Nanobody design against bacterial ammonia monooxygenase

The starting design is a nanobody that lays its CDR2 across strands of a bacterial ammonia monooxygenase, with CDR1, CDR3 and the framework touching neighboring residues. The target sequence may be just one domain of that protein. All structures and binding outcomes here are computed, and none comes from an experiment.

Target: MSKVREIKSSLNETKLLFECPGCGYAHVVDSRWNFNDDFDKPTFSPSVLVNKDDSTRRCHSFVTDGKIRFLDDCYHELAGKTVDLPDLDLDEWE

Starting nanobody: QVQLQESGGGLVQPGGSLRLSCAASGTDVRYGIMGWYRQAPGKERELVASIYPEDFTRYAESVEGRFTISRDNVKNTLYLQMNSLKPEDTAMYYCRDFKSNSWGQGTQVTVSS

Structure prediction before any mutation:
Amino acid sequence: MSKVREIKSSLNETKLLFECPGCGYAHVVDSRWNFNDDFDKPTFSPSVLVNKDDSTRRCHSFVTDGKIRFLDDCYHELAGKTVDLPDLDLDEWE
Amino acid sequence: QVQLQESGGGLVQPGGSLRLSCAASGTDVRYGIMGWYRQAPGKERELVASIYPEDFTRYAESVEGRFTISRDNVKNTLYLQMNSLKPEDTAMYYCRDFKSNSWGQGTQVTVSS
Repeated sequence: MSKVREIKSSLNETKLLFECPGCGYAHVVDSRWNFNDDFDKPTFSPSVLVNKDDSTRRCHSFVTDGKIRFLDDCYHELAGKTVDLPDLDLDEWE
Repeated sequence: QVQLQESGGGLVQPGGSLRLSCAASGTDVRYGIMGWYRQAPGKERELVASIYPEDFTRYAESVEGRFTISRDNVKNTLYLQMNSLKPEDTAMYYCRDFKSNSWGQGTQVTVSS
């Protein structure tokens, strides 16, 4: 089951999306990250940091081998925890 | 739970402009994947524009350069600015929240001289 979806923007940029179980929303990575090209067990490097300047919505994580490890500065209840990335329902993103 | 309400449709002359609004509740438009679809008589519903996290966007080729999708995080509202309208843009326009697969009831846009 895929955990990452590839989408092309209108500017023809490749975007990679995964569902964040802490935020309940998708997060986006692009060519600024190294990706292991494994859509079932993705690894991205470096860390994924969303909403850096808003501590009420900050989400900071490492995605390794299909798992997401949240750092302690995350705003949500999974801060400091490691869980599996959700499988995506690919039909819902078209 | 998620509810979407479109507004802003109407009758407009070719070359005119309209702005559609989609007021959302039960979801936060700031972080979601959302889009505008349209359905003309006798045609299948088609994606017109979509907006993703980090505000990257996708447009149907037929509307690129004329339509702009955006959102207002304070009002929790998605917008579609439609410029240089053509008779071919006549359709019922729908807002969609992708995560919940929720749709609004639609707003009619009619472009005729």

Numbering is sequential along each chain, not by an antibody scheme. Each step makes substitutions in the incumbent, the best binder so far, and is compared with it.

Step 1. Phenylalanine 56 goes to tyrosine and threonine 57 to leucine. Phe56 rests against target Ile7, Ser9, Lys15, Leu17 and Val28, while Thr57 hydrogen-bonds through its backbone to target Ser10. The pair makes predicted binding much weaker. No reliable pose emerges; added bulk may crowd this part of CDR2.

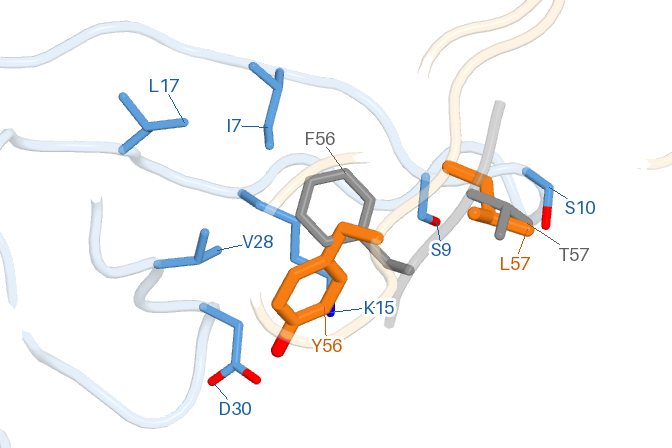
Phenylalanine 56 to tyrosine and threonine 57 to leucine (old side chains gray, new orange) near target Ile7, Ser10 and Val28 (blue). These views use one predicted model apiece and draw its polar contacts as dashes; only those that persist from model to model count as bonds in the text.

Step 2. Aspartate 28, whose backbone bonds to target Tyr25, goes to isoleucine, and phenylalanine 98, against target Trp93, to leucine. Binding is expected to increase, and this becomes the incumbent. Ile28 makes no lasting contact, but Leu98 reaches target Leu90 as well as Trp93. Binder Tyr37, Ser50 and Tyr52 also engage that tryptophan, suggesting it settles more snugly.

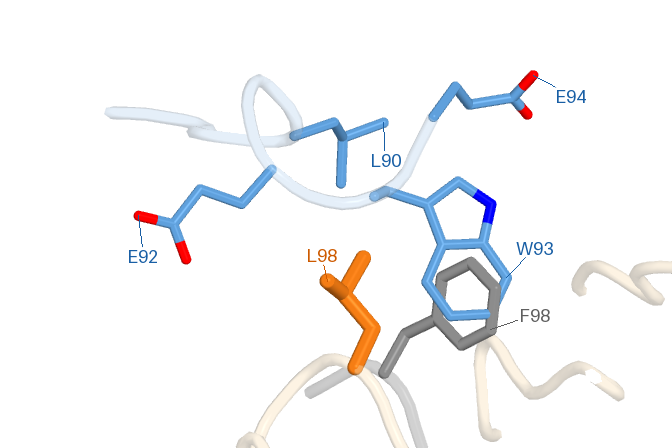
Phenylalanine 98 to leucine beside target Leu90 and Trp93.

Step 3. Tyrosine 52 goes to threonine and arginine 96 to aspartate. Tyr52 touches target Ile7, Leu17 and Trp93; Arg96 touches Trp93 and bonds to the backbone of target Glu92. The prediction is a large loss, with no trustworthy pose. Losing the ring and placing an acid near an acidic tail could both contribute.

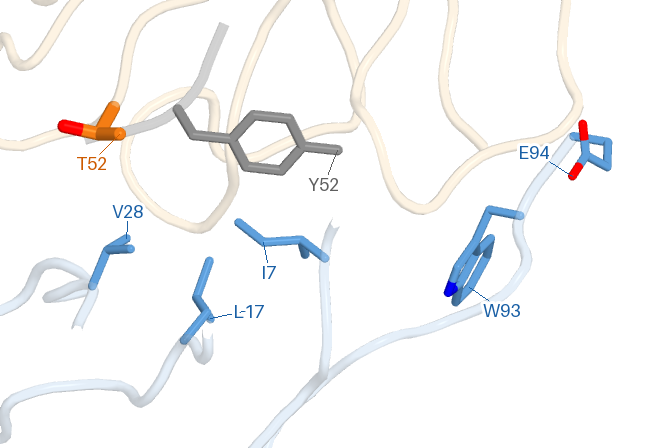
Tyrosine 52 to threonine near target Ile7, Leu17 and Trp93.

Step 4. Glycine 32 and serine 50 go to alanine, tyrosine 52 to phenylalanine, and tyrosine 59 to aspartate. Gly32 has no regular contact, Ser50 and Tyr52 meet target Trp93, and the Tyr59 backbone bonds to target Ser10. The modelled interface is likely better, and all four carry forward. Phe52 keeps its packing without the hydrogen bond to Trp93, Ala50 and Asp59 keep their predecessors' contacts, and Ala32 grazes target Tyr25, to which binder Ile28 now bonds. Shedding hydroxyls may suit the nonpolar patch, though no substitution is isolated.

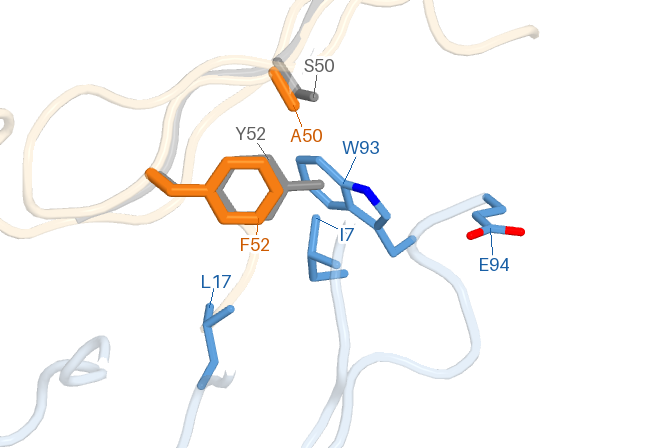
Tyrosine 52 to phenylalanine and serine 50 to alanine near target Ile7, Leu17 and Trp93.

Step 5. Alanine 32, grazing target Tyr25, goes to phenylalanine, and phenylalanine 56, on the target strands, to asparagine. The modelled association deteriorates sharply, leaving no dependable pose. A small amide is probably a poor cover for target Ile7, Leu17 and Val28, and position 32 may lack room for a ring.

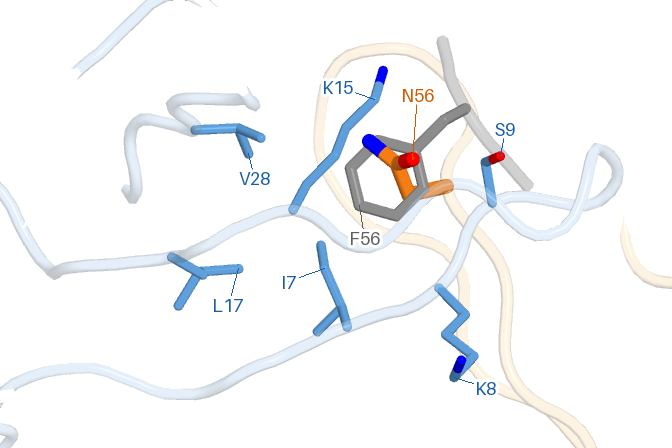
Phenylalanine 56 to asparagine near target Ile7, Leu17 and Val28.

Step 6. Isoleucine 28 goes to aspartate, alanine 32 to glycine, and both phenylalanine 52 and aspartate 59 to tyrosine. The first two touch target Tyr25, Phe52 touches target Ile7, Leu17 and Trp93, and Asp59 bonds to target Ser10. Here the substitutions greatly lower predicted binding. Positions 28 and 32 leave Tyr25, Tyr52 leaves Trp93, and Tyr59 touches Ser10 without the bond. These losses plausibly outweigh a new bond from binder Tyr31 to target Arg57.

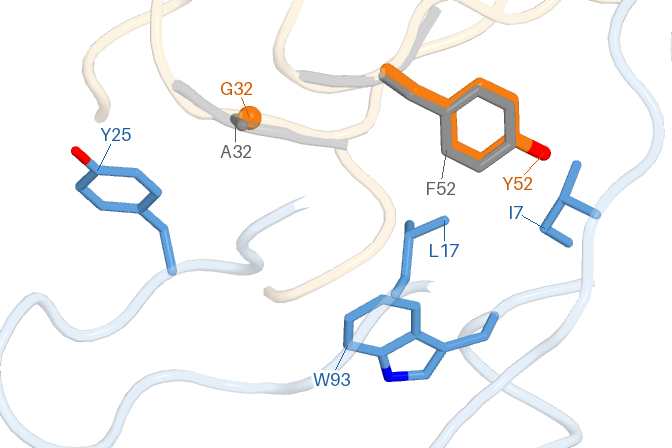
Phenylalanine 52 to tyrosine and alanine 32 to glycine near target Tyr25 and Trp93.

Step 7. Threonine 27 and tyrosine 31 go to serine, proline 53 to phenylalanine, and asparagine 101 to arginine. Thr27 brushes target Tyr25, Tyr31 lies against target Tyr25 and Arg57, Pro53 meets target Ala26 and Val28, and Asn101 has no regular contact. Predicted binding is much weaker, and the pose is unresolved. Removing one ring and forcing another into proline's small space may both hurt.

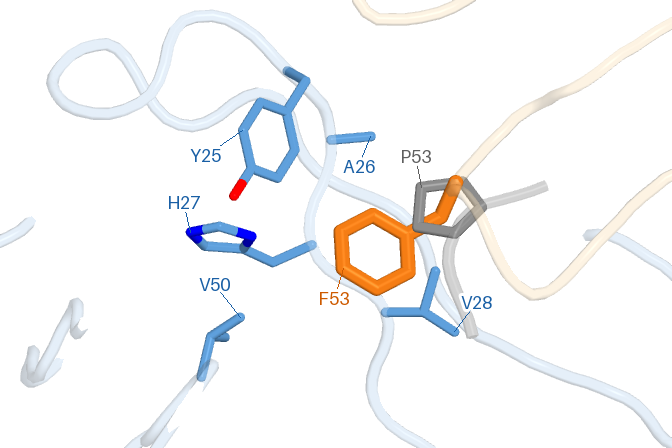
Proline 53 to phenylalanine near target Ala26 and Val28.

Step 8. Isoleucine 28 goes to leucine, tyrosine 31 to phenylalanine, phenylalanine 52 to tyrosine, and arginine 96 to alanine. The first two contact target Tyr25, Phe52 contacts target Trp93, and Arg96 now forms a salt bridge with target Glu92. Binding is expected to fall steeply. No pose is convincing, and the lost charge pair is one possible cause.

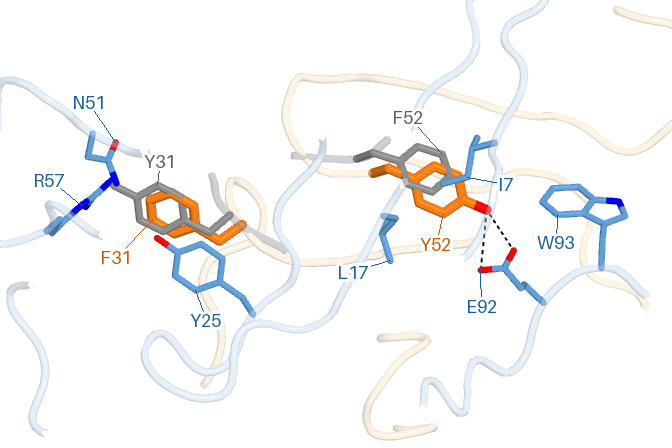
Phenylalanine 52 to tyrosine and tyrosine 31 to phenylalanine near target Tyr25, Arg57 and Trp93.

Step 9. Isoleucine 28 goes to aspartate, phenylalanine 52 and aspartate 59 to tyrosine, and leucine 98 to arginine. Ile28 holds target Tyr25, Asp59 holds target Ser10, and Phe52 and Leu98 share target Trp93. The computed result is a large loss. Arg98 pairs with target Glu19, but the binder shifts: Tyr52 moves to target Leu90, Tyr59 disengages, and Phe56 loses target Ser9 and Lys15. The new charge pairing apparently cannot repay the disturbed packing.

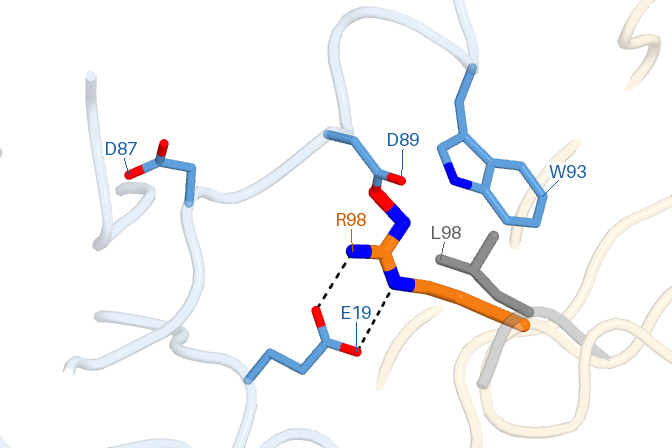
Leucine 98 to arginine near target Glu19 and Trp93, with the old binder laid onto the new pose.

Step 10. Alanine 32 goes to valine, phenylalanine 52 to tyrosine, phenylalanine 56 to alanine, and arginine 58 to leucine. Ala32 skims target Tyr25, both rings cover target Ile7 and Leu17, and Arg58 pairs with target Glu94 while lying near target Arg5. The predicted interface is likely far worse, with no credible pose. Alanine probably leaves much of Phe56's patch bare.

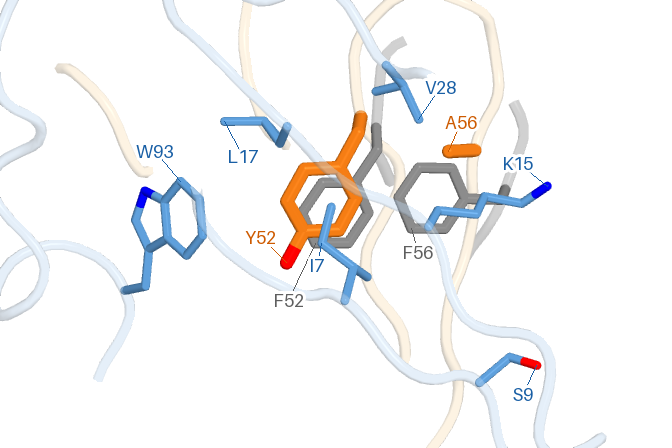
Phenylalanine 56 to alanine and phenylalanine 52 to tyrosine near target Ile7, Leu17 and Val28.

Step 11. Phenylalanine 56, on the target strands, and arginine 58, between target Arg5 and Glu94, both go to aspartate. The modelled association deteriorates greatly, and no placement is reliable. A carboxylate over nonpolar residues is probably costly, as may be an acid near target Glu94.

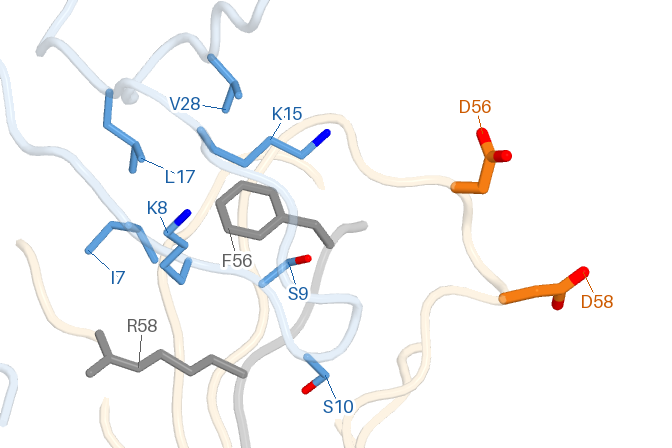
Phenylalanine 56 and arginine 58 to aspartate near target Ile7, Lys8 and Leu17, with the variant laid onto the earlier pose.

Step 12. Alanine 32 goes to phenylalanine, alanine 50 to lysine, phenylalanine 52 to tyrosine, and glutamate 54 to isoleucine. The old residues touch target Tyr25, Trp93, the Ile7 patch and Val28, respectively. Here predicted binding drops sharply. Without a settled pose, crowding at the two former alanines is only a guess.

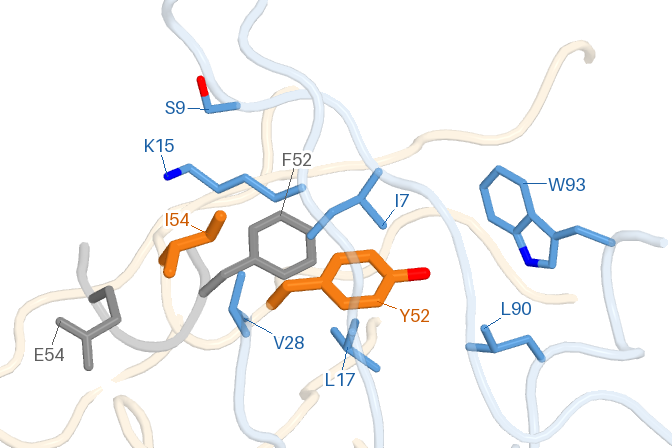
Phenylalanine 52 to tyrosine and glutamate 54 to isoleucine near target Leu17, Val28 and Trp93.

Step 13. Isoleucine 28 and phenylalanine 56 go to leucine, threonine 57 to serine, and arginine 58 to glutamate. The old residues meet target Tyr25, the strand patch, Ser10 and Glu94, respectively. The set makes predicted binding much weaker. Glu58 pairs with target Arg5, but Leu56 touches only target Lys15 and Val28, and binder positions 57 and 59 release target Ser10. The loosened CDR2 probably outweighs the new salt bridge.

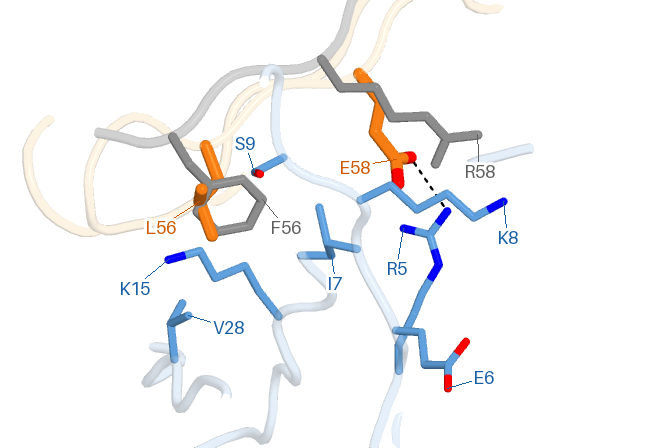
Phenylalanine 56 to leucine and arginine 58 to glutamate near target Arg5, Lys15 and Val28.

Step 14. Isoleucine 28, which lies against target Tyr25 and bonds to it through the backbone, goes to threonine. Binding is expected to decrease. Thr28 keeps the bond but loses the packing, suggesting that isoleucine's nonpolar surface contributes.

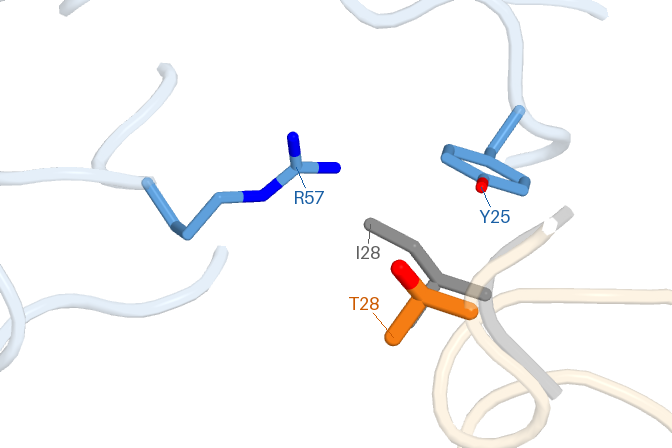
Isoleucine 28 to threonine near target Tyr25 and Arg57.

Step 15. Isoleucine 28, at target Tyr25, goes to tryptophan, and aspartate 59, backbone-bonded to target Ser10, to lysine. The prediction is a large loss, with no dependable pose. Bulk or the charge reversal could be responsible; the contacts do not say which.

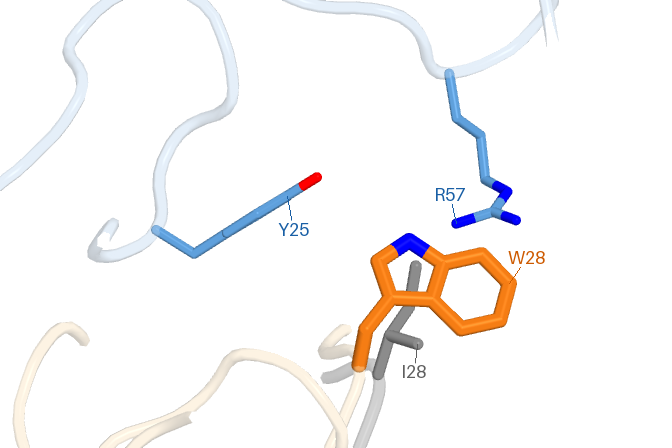
Isoleucine 28 to tryptophan near target Tyr25 and Arg57.

Step 16. Arginine 58, paired with target Glu94 but close to the like charge of target Arg5, goes to histidine. The modelled interface is likely better, and this becomes the incumbent. His58 bonds to the backbone of target Lys8 and touches target Trp93. Binder Ile33, Leu47 and Thr57 gain contacts with target Leu90, Glu94 and Ser10, respectively. A compact, largely neutral ring probably avoids the repulsion while linking strand and tail.

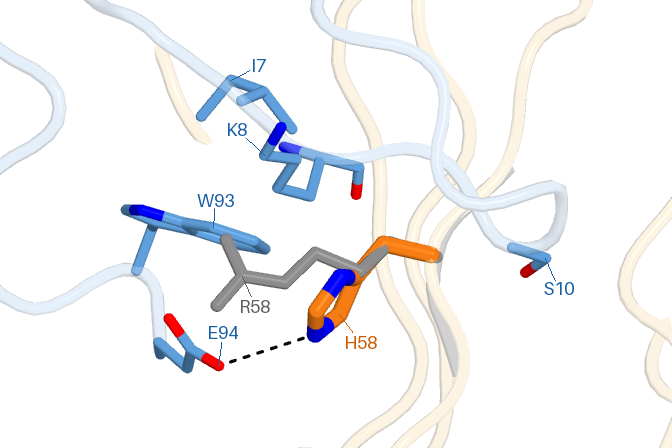
Arginine 58 to histidine near target Lys8, Trp93 and Glu94.

Step 17. Phenylalanine 52, spanning target Ile7, Leu17 and Trp93, goes to valine. The predicted association deteriorates greatly. Val52 no longer reaches Ile7, and although binder Ala32 and Ile33 gain contacts, several others along the target's tail disappear. Valine appears too short to bridge these surfaces.

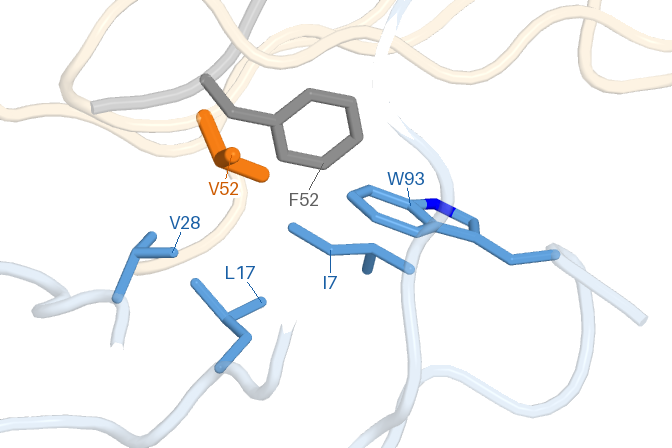
Phenylalanine 52 to valine near target Ile7, Leu17 and Trp93.

Step 18. Histidine 58 and leucine 98 go to arginine, aspartate 59 to tyrosine, and lysine 99 to glycine. His58 and Leu98 touch target Trp93, Asp59 bonds to target Ser10, and Lys99 holds target Glu19 and Gly24. Here predicted binding falls steeply. Arg98 takes over the Glu19 salt bridge, but the pose shifts, Arg58 again nears target Arg5, and Tyr59 disengages. As in step 9, the charge pair seems not to compensate.

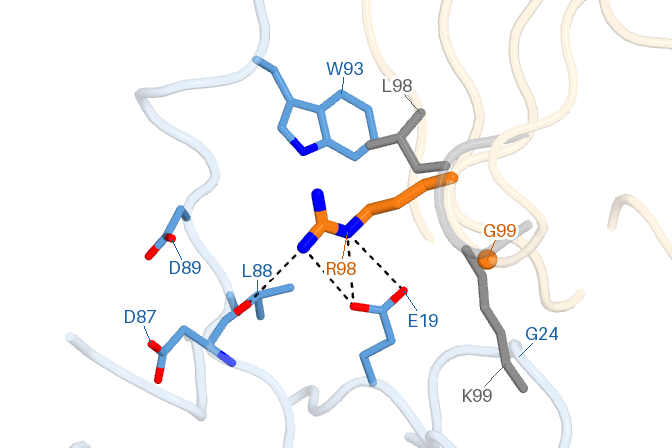
Leucine 98 to arginine and lysine 99 to glycine near target Glu19, Gly24 and Asp87, with the old binder laid onto the new pose.

Step 19. Phenylalanine 56, on the strand patch, goes to tryptophan, and threonine 57, bonded to target Ser10, to histidine. Predicted binding is much weaker, and no reliable pose remains. As in step 1, larger side chains may not fit here.

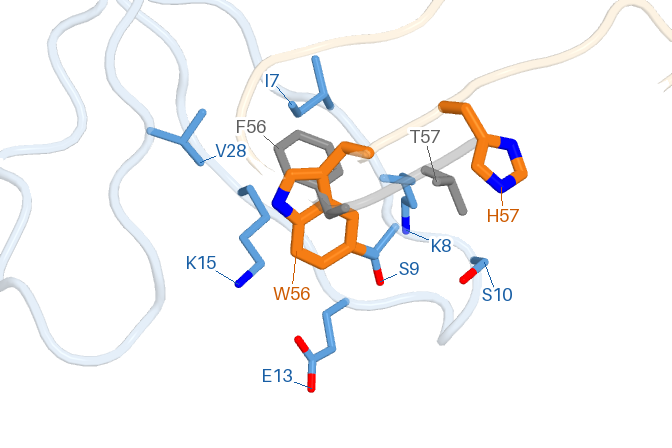
Phenylalanine 56 to tryptophan and threonine 57 to histidine near target Ser9, Ser10 and Val28.

The best design overall comes from step 16. It carries Ile28, Ala32, Ala50, Phe52, His58, Asp59 and Leu98, has a confidently modelled interface, and is predicted to bind far better than the start.

Final nanobody: QVQLQESGGGLVQPGGSLRLSCAASGTIVRYAIMGWYRQAPGKERELVAAIFPEDFTHDAESVEGRFTISRDNVKNTLYLQMNSLKPEDTAMYYCRDLKSNSWGQGTQVTVSS

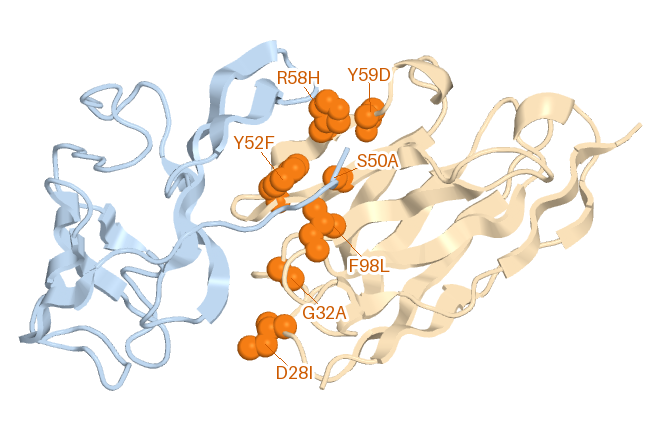
The final complex, with the target pale blue, the binder pale orange and side chains that differ from the start as orange spheres.

The predictions favor covering target Ile7, Leu17 and Val28 with phenylalanines at binder positions 52 and 56, and surrounding target Trp93 with binder Tyr37, Leu47, Ala50, Phe52, His58 and Leu98. Binder Thr57, His58 and Asp59 supply hydrogen bonds to target Lys8 and Ser10. At the edges, the favored design has nonpolar Ile28 and aromatic Tyr31 against target Tyr25, basic Lys99 at target Glu19, and Arg96 along the acidic tail.

Single substitutions give the clearest predicted preferences: histidine over arginine at binder position 58, phenylalanine over valine at 52, and isoleucine over threonine at 28. Every variant replacing Phe56 fares far worse, though each carries other changes too. With the same caveat, the predictions discourage enlarging binder positions 32, 50, 53 and 57, removing Arg96, and trading nonpolar packing for new salt bridges.